Engineer: The target is UniProt protein Q9LSS7: MGNTSDDDKILSYEDVVLRRSDLDILNGPIFLNDRVIEFYLSFLSTVHSSTTISLIPPSIAFWISNCPDTEYLKDFMKPLNLRDKDLLILPVNDNSNVEVAEGGLHWSLLVYYKEANTFVHHDSYMGVNRWSAKQLFKAVSPFVSNGDASYKECTDTPQQKNGYDCGVFLLATARVICEWFSSGGMKNRDELWFANVKETVPDLVNHLREEILALIKKLMSESVSK

The starting antibody, with each chain numbered sequentially, is: VH: QVQLQESGPGLVKPSQTLSLTCSFSGFSLSTSGVGVGWIRQPSGKGLEWLAHIYWDDDKSYNPSLKSRLTISKDTSKNQVSLKITSVTAADTAVYFCARYPASTFDYWGQGTLVTVSS VL: DIQMTQSTSSLSASVGDRVTITCRASQGISNYLSWYQQKPGKAVKLLIYAASSLQSGVPSRFSGSGSGTDYTLTISSLQQEDFATYFCQQSYSTPYTFGQGTKLEIK

The two are predicted to dock like this:
């Protein structure tokens, strides 16, 4: 009995604060939470440092898709400067309750690529987030195009075999697409990232939790210099 | 503390160009992500939105006046300017500038009277 | 263009009164509605944005309500400094239009 707050802060990385329970999430066969997803997206943003790539945090993407106030959406989106971005990475969650910042059961990925003027949805549990992804597409499209961007469900997206790794598929897919873009994108290959995702994501998902854990531990040791 | 102040010519003859300047302090267009806009009020009448401009030079104009309006900024001087061409007596009004962060004008200047008269 | 109508151009009231001012849009504006206070010789002051959200520094006796086409500003207990002209404004669609104003006068 007594006080049982054991969720100590273990790392501050950019705007993300990780806690001990986040390590437990990565170790277990359970859903990734918003904090782990935001952390790794923020890490990818630093690795692929470019003014033309934007990886949108989960809370921001949720707010964008569920904002009831069109003019607030415009003014909120203005500082993000999305028209100048060549690649947008947008996490999708099936939580429609704007008053609950965390929640929902399923994660997927919506990606915009300016050169193709196309939004592509990658869902590791086919069809589950189609509605949520379309809402996010509708909200973002006017700010990156004149409302004429295409929307595509990628049917070749690797499918999860368990009920809890959707967040891991989201992060693996985002990483492969960022690597594809940083290595030249369509300029080198005349096609989108679909083959790279299909070929690489299944193996990456098998060890990505371990990679993220190792990354967090490395960053923790670097911050302990006091 | 946010402050805005309008300056203008006071008197303008018909058919000339009216030039107005908004000088502001307590925020900067280069770092704040907000805009500045212009609103006018003819004597004894309601308010009429004219235009606004954002830090990245994105602009919006009242469609009924767009052909006569030009809004511009000088970020280093913390100034926003408005020009209205081919003025008539209908352009006589108090002109306000105001900060436009989101869907509304949250801080206004005190206004400057401009009279169009020959 | 969206027309904003304040049906009452002038309203007389006493200190301590509860006052309501109404504003009607010619079409739905989805709570993109602001209320402003204007006094002679002073800068216009934002009171309410997004139909019901109170601007920082505005006394809690001011409140906004409504939806769709019909919106209301309420002053729960009128103070001497509240005698002014009140404007609504829609920001749903350009041109962003204002109501004609309601002047609140001392009785």
């Amino acid at each position: 009995m007594g006080n049982t707050s054991d969720d100590d802060k273990i790392l501050s990385y950019e705007d993300v604060v990780l806690r001990r329970s986040d390590l437990d999430i990565l170790n277990g066969p359970i859903f990734l939470n918003d904090r782990v997803i935001e952390f790794y997206l923020s890490f990818l943003s630093t690795v692929h440092s470019s003014t033309t790539i934007s990886l949108i945090p989960p809370s921001i993407a949720f707010w964008i898709s569920n904002c009831p106030d069109t003019e607030y959406l415009k003014d909120f989106m203005k500082p993000l400067n999305l028209r100048d971005k060549d690649l947008l990475i947008l996490p999708v969650n099936d939580n429609s309750n704007v008053e609950v910042a965390e929640g929902g059961l399923h994660w997927s990925l919506l990606v915009y690529y300016k050169e193709a003027n196309t939004f592509v949805h990658h869902d590791s549990y086919m069809g589950v987030n189609r509605w949520s992804a379309k809402q996010l597409f509708k909200a973002v499209s006017p700010f990156v195009s004149n409302g004429d961007a295409s929307y595509k469900e990628c049917t070749d997206t690797p499918q999860q075999k368990n009920g809890y790794d959707c967040g891991v598929f989201l992060l693996a897919t985002a990483r492969v697409i960022c690597e594809w873009f940083s290595s030249g994108g369509m300029k080198n290959r005349d096609e989108l990232w679909f083959a790279n995702v299909k070929e690489t994501v299944p193996d990456l998902v098998n060890h990505l939790r371990e990679e993220i854990l190792a990354l967090i531990k490395k960053l923790m040791s670097e911050s302990v210099s006091k | 503390q946010v402050q805005l102040q309008e300056s203008g010519p006071g008197l303008v003859k018909p058919s000339q160009t009216l030039s107005l300047t908004c000088s502001f302090s307590g925020f900067s267009l280069s770092t704040s992500g907000v805009g500045v806009g212009w609103i006018r009020q003819p004597s004894g009448k309601g308010l009429e939105w004219l235009a606004h401009i954002y830090w990245d030079d994105d602009k919006s104009y009242n469609p009924s006046l767009k052909s006569r309006l030009t809004i511009s900024k000088d970020t280093s001087k913390n100034q926003v300017s408005l020009k209205i061409t081919s003025v008539t007596a209908a352009d006589t009004a108090v002109y306000f500038c105001a900060r436009y962060p989101a869907s509304t004008f949250d801080y206004w200047g005190q206004g400057t009277l401009v009279t169009v008269s020959s | 263009d969206i027309q904003m109508t304040q049906s009452t151009s002038s309203l007389s009231a006493s200190v301590g009164d509860r006052v309501t001012i109404t504003c009607r849009a010619s079409q739905g504006i989805s709570n993109y509605l602001s209320w402003y206070q204007q006094k002679p010789g002073k800068a216009v002051k934002l009171l309410i944005y997004a139909a019901s959200s109170l601007q920082s520094g505005v006394p809690s006796r001011f409140s906004g309500s409504g939806s769709g086409t019909d919106y209301t500003l309420t002053i729960s207990s009128l103070q001497q400094e509240d005698f002014a002209t009140y404007f609504c404004q829609q920001s749903y669609s350009t041109p962003y239009t204002f109501g004609q104003g309601t002047k609140l006068e001392i009785k």

Analyst: All structures and binding outcomes here are computed predictions, not laboratory measurements.

Engineer: After heavy p.Ala102Gly with light p.Ala50Tyr and p.Ser53Asp, does the antibody bind more or less avidly?

Analyst: The starting antibody has no reliable placement, so its contacts are unknown. Apparently neither; predicted binding stays equally poor, and the start remains the parent sequence.

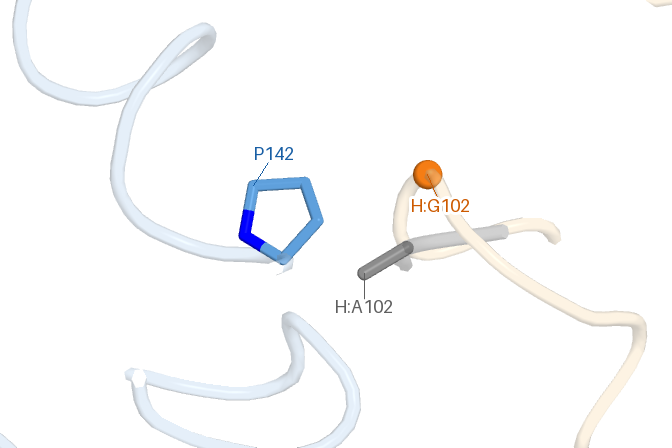
Heavy p.Ala102Gly near target Pro142, with the old binder overlaid on the new pose, old side chain gray, new orange and target residues blue. The close-ups each come from a single predicted structure, whose polar contacts are dashed; the discussion ignores those that don't recur across predictions.

Engineer: Would heavy p.Ser103Asn, in CDR-H3, be a gain or a loss?

Analyst: Neither one is predicted. The antibody still finds no convincing site.

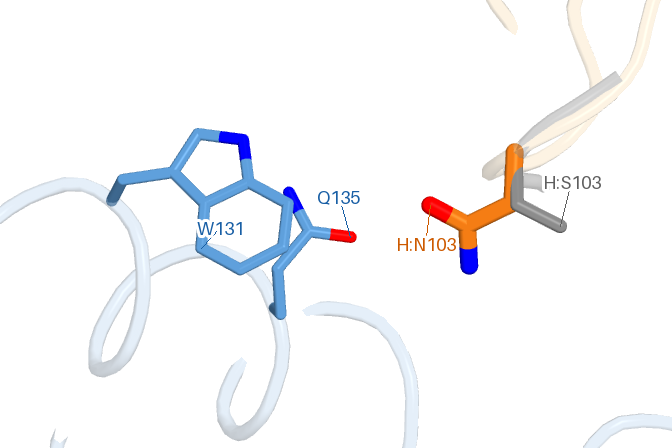
Heavy p.Ser103Asn near target Trp131 and Gln135, old binder overlaid on the new pose.

Engineer: Does the light p.Gly28Arg, p.Ala50Tyr and p.Thr94Asp variant enhance binding?

Analyst: Yes, predicted binding improves greatly, making this the parent sequence. Light Tyr50 hydrogen-bonds to target Asp94 and rests against target Tyr125 and Val128, while light Arg28 and Asp94 make no lasting contact. The ring plausibly covers surface that alanine cannot reach, but it did not rescue the first variant, so it cannot take sole credit.

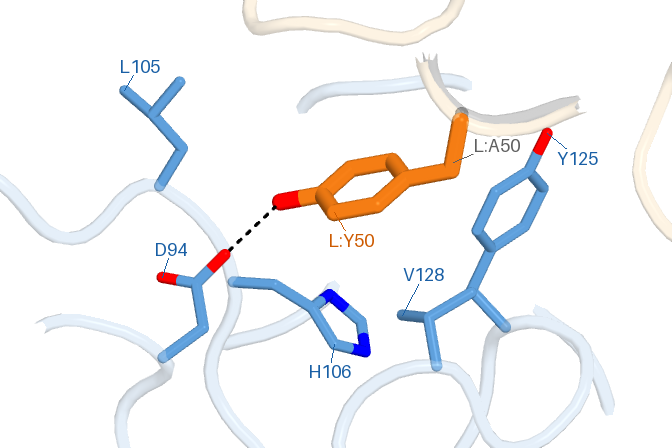
Light p.Ala50Tyr near target Asp94, Tyr125 and Val128, old binder overlaid on the new pose.

Engineer: After heavy p.His52Tyr and p.Asp56Tyr with light p.Asp94Thr, is binding more or less avid?

Analyst: Of the old residues, only heavy Asp56 has a steady contact, a salt bridge to target Lys161. Much less avid, the prediction suggests, with no dependable placement. Losing that charge pair may contribute, though it is not isolated.

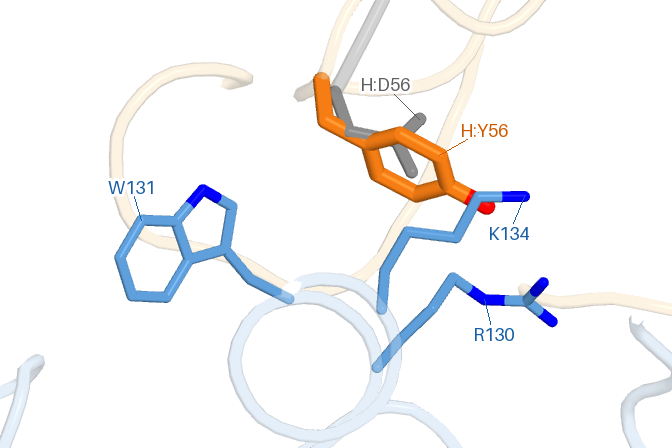
Heavy p.Asp56Tyr near target Arg130, Trp131 and Lys134, old binder overlaid on the new pose.

Engineer: Would light p.Tyr50Phe, removing the hydroxyl that can bond to target Asp94, be a gain or a loss?

Analyst: Neither, as modelled, so tyrosine stays. Phenylalanine lies against target Leu105, His106, Tyr125 and Val128, suggesting that the ring matters more than the hydrogen bond.

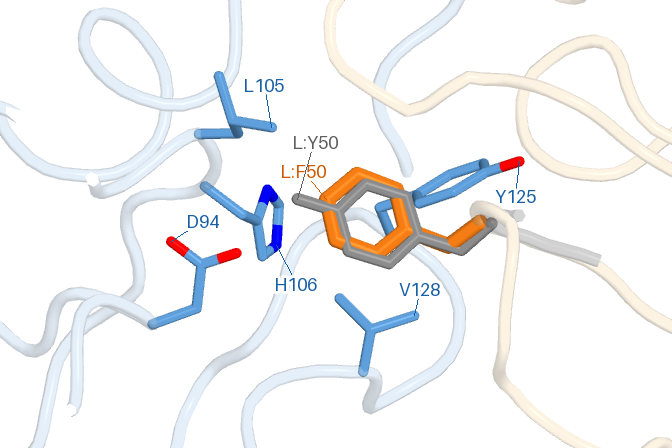
Light p.Tyr50Phe among target Asp94, Leu105, His106, Tyr125 and Val128.

Engineer: Does heavy p.Ala102Gly with light p.Arg28Gly and p.Asp94Thr enhance binding?

Analyst: Heavy Ala102 sits against target Tyr125 and Met126; neither light residue has a steady partner. No, it sharply reduces predicted binding, and placement becomes uncertain. Glycine may cost packing or loosen either loop, but the effects cannot be separated.

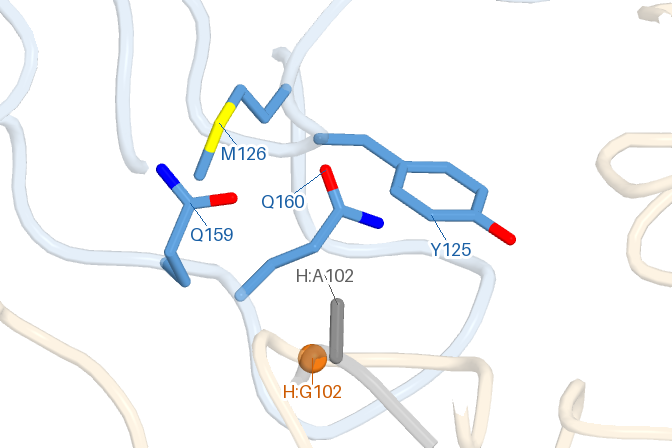
Heavy p.Ala102Gly near target Tyr125, Met126, Gln159 and Gln160.

Engineer: After heavy p.His52Tyr with light p.Arg28Gly and p.Asp94Thr, does it bind more or less avidly?

Analyst: None of the three consistently touches the target. Less avidly, by prediction, and without a trustworthy pose. The contacts do not explain why.

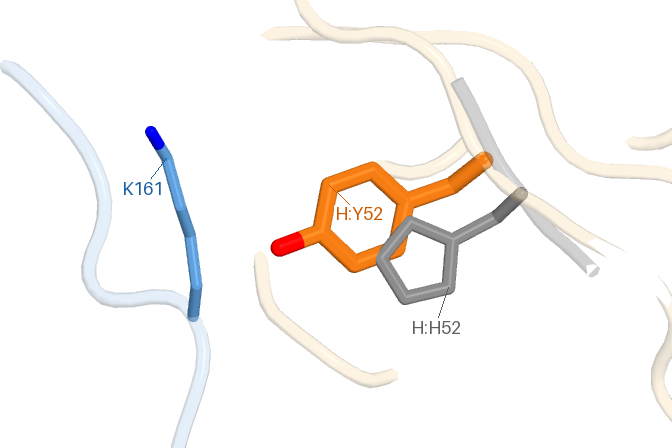
Heavy p.His52Tyr near target Lys161.

Engineer: Would heavy p.His52Tyr with light p.Ser30Thr be a gain or a loss?

Analyst: Heavy His52 has no stable contact, and light Ser30 grazes target Leu105. A predicted gain, and both enter the parent sequence. Heavy Tyr52 still lacks a partner, and light Thr30 only brushes target Gly104 and Gly163, leaving the cause unclear.

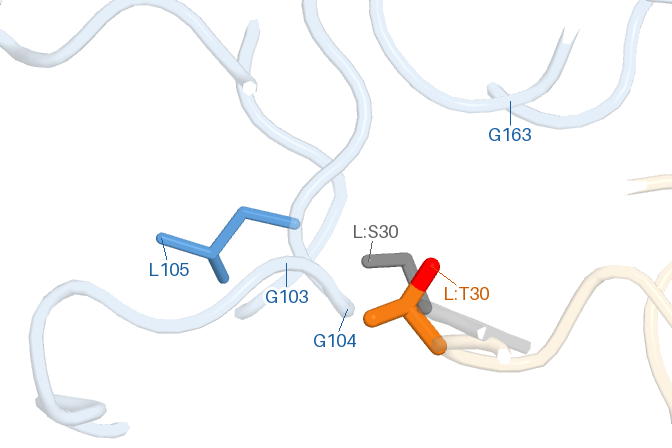
Light p.Ser30Thr near target Gly104, Leu105 and Gly163.

Engineer: Does the heavy p.Ser30Asp and p.Gly33Ser variant enhance binding?

Analyst: In CDR-H1, Ser30 has no regular contact and Gly33 skims target Gln159. Yes, it enhances predicted binding, and both are kept. Heavy Ser33 settles against target Pro158 and Gln159, while heavy Asp30 just reaches target Lys198. Added packing or charge attraction could be responsible.

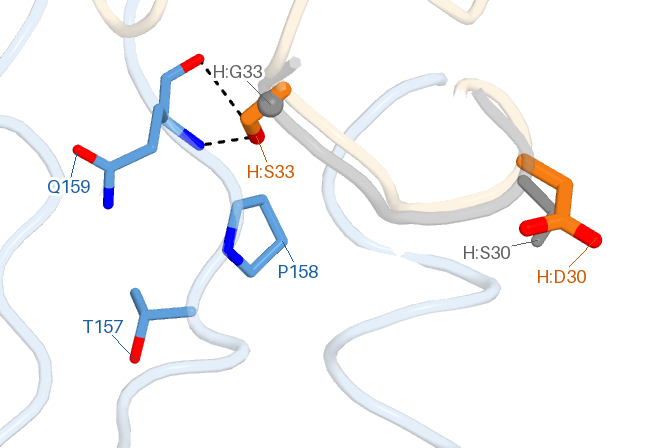
Heavy p.Gly33Ser and p.Ser30Asp with target Thr157, Pro158 and Gln159.

Engineer: After light p.Asp94Thr alone, is binding more or less avid?

Analyst: This CDR-L3 aspartate has no persistent target contact. Far more avid, in the prediction, so threonine returns to the parent sequence. It has no steady partner either, but the interface shifts. Heavy Tyr52 and Tyr100 now meet target Lys161, and heavy Ser33 meets target Asp156. Heavy Asp56 loses its salt bridge, and light Tyr49 its hydrogen bond to the target Met126 backbone. The benefit seems indirect and may depend on context, since earlier variants including this change fared worse.

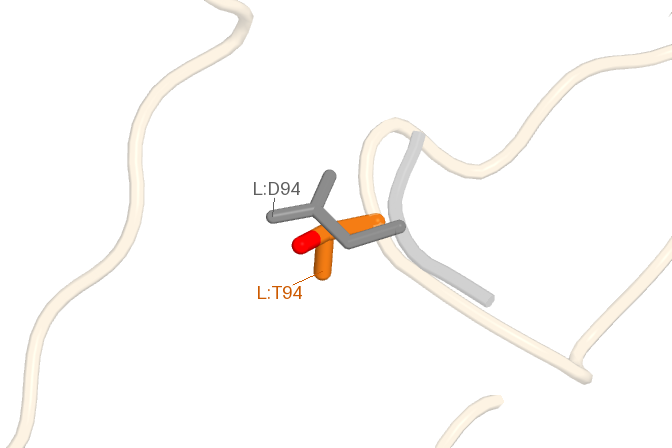
Light p.Asp94Thr, with no target residue close enough to draw.

Engineer: Would heavy p.Asp30Ser with light p.Asn31Thr and p.Ser93Asn be a gain or a loss?

Analyst: Heavy Asp30 grazes target Lys198, light Asn31 rests on target Leu105, and light Ser93 brushes target Tyr164. Neither one is expected, so the parent sequence stands. Light positions 30 and 31 let go of Leu105, heavy Ser30 still grazes Lys198, and light Asn93 skims target Asn162 and Tyr164. These contacts look peripheral.

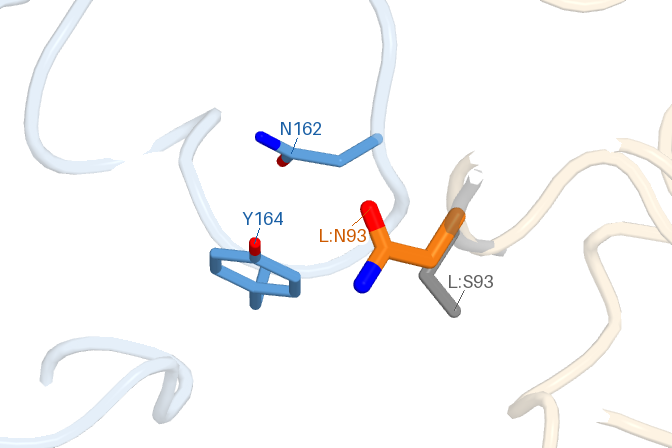
Light p.Ser93Asn near target Asn162 and Tyr164.

Engineer: Does the heavy p.Tyr54Gln variant enhance binding?

Analyst: This CDR-H2 tyrosine lies against target Lys161. No, it reduces predicted binding. Glutamine still touches the lysine, but heavy Tyr100 no longer does, and heavy Ser103 loses its hydrogen bond to target Tyr125. Heavy Asp56 also approaches the like-charged target Asp203. New backbone hydrogen bonds from CDR-H1 do not compensate, so the ring probably helps organize its neighbors.

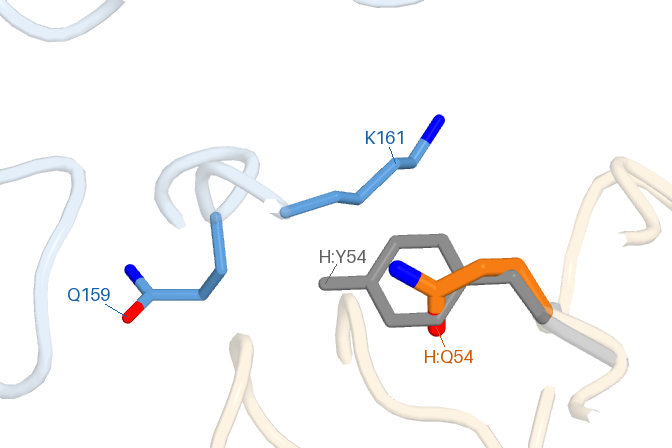
Heavy p.Tyr54Gln near target Gln159 and Lys161.

Engineer: After heavy p.Asp57Lys and light p.Asn31His, does it bind more or less avidly?

Analyst: Heavy Asp57 has no lasting contact; light Asn31 touches target Leu105. Apparently neither; computed binding looks unchanged, and neither is kept. Histidine preserves the Leu105 contact while light Thr30 loses it, and extra heavy-chain hydrogen bonds bring no evident benefit.

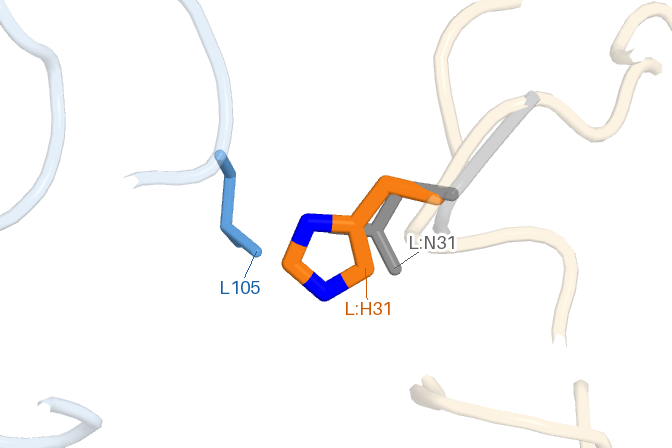
Light p.Asn31His beside target Leu105.

Engineer: Would heavy p.Asp57Arg, at that same unengaged position, be a gain or a loss?

Analyst: Neither one, as predicted. Arginine also finds no partner. CDR-H1 gains backbone hydrogen bonds, while light Thr30 and Asn31 leave target Leu105. The position likely tolerates either charge because it lies outside the contact surface.

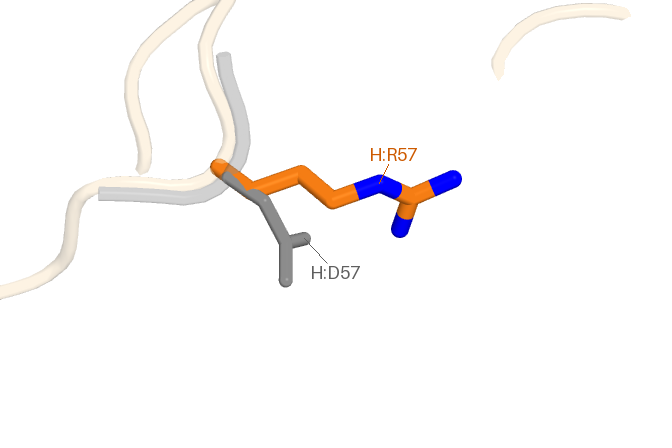
Heavy p.Asp57Arg, with no target residue close enough to draw.

Engineer: Which sequence comes out best?

Analyst: It carries heavy p.Ser30Asp, p.Gly33Ser and p.His52Tyr with light p.Gly28Arg, p.Ser30Thr and p.Ala50Tyr. Confidently placed and predicted to bind far better than the start, it reads: VH: QVQLQESGPGLVKPSQTLSLTCSFSGFSLDTSSVGVGWIRQPSGKGLEWLAYIYWDDDKSYNPSLKSRLTISKDTSKNQVSLKITSVTAADTAVYFCARYPASTFDYWGQGTLVTVSS VL: DIQMTQSTSSLSASVGDRVTITCRASQRITNYLSWYQQKPGKAVKLLIYYASSLQSGVPSRFSGSGSGTDYTLTISSLQQEDFATYFCQQSYSTPYTFGQGTKLEIK

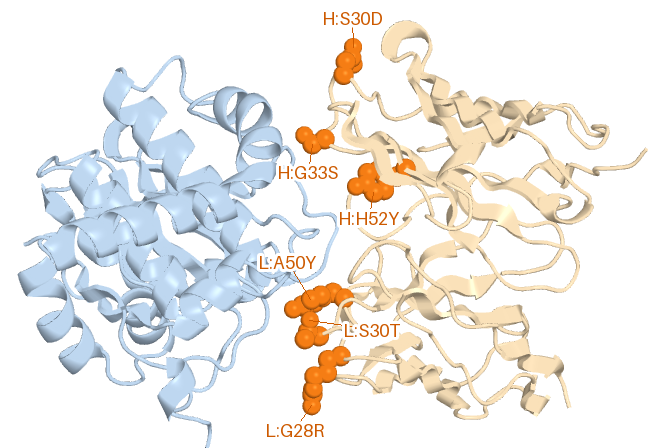
The final complex, target pale blue and binder pale orange, with side chains differing from the start as orange spheres.

Engineer: What does this target want from a binder?

Analyst: The predictions favor aromatic rings around target Lys161, from heavy Tyr52, Tyr54 and Tyr100, with heavy Asp58 pairing its charge and light Tyr96 bonding to its backbone. On the target's Tyr125, Met126 and Val128 patch, they favor rings at light 32, 49 and 50, compact residues at heavy 101 to 104, and hydrogen bonds from heavy Ser103 and light Ser91. Nearby, heavy Ser33 bonds to target Asp156, heavy Trp55 covers target Lys198 and Pro202, and light Tyr92 meets target Gly163 and Tyr164.

They disfavor glutamine at heavy 54 and aspartate at light 94. Tyrosine at heavy 56 and glycine at heavy 102 or light 28 also look risky, although that evidence comes only from combined changes.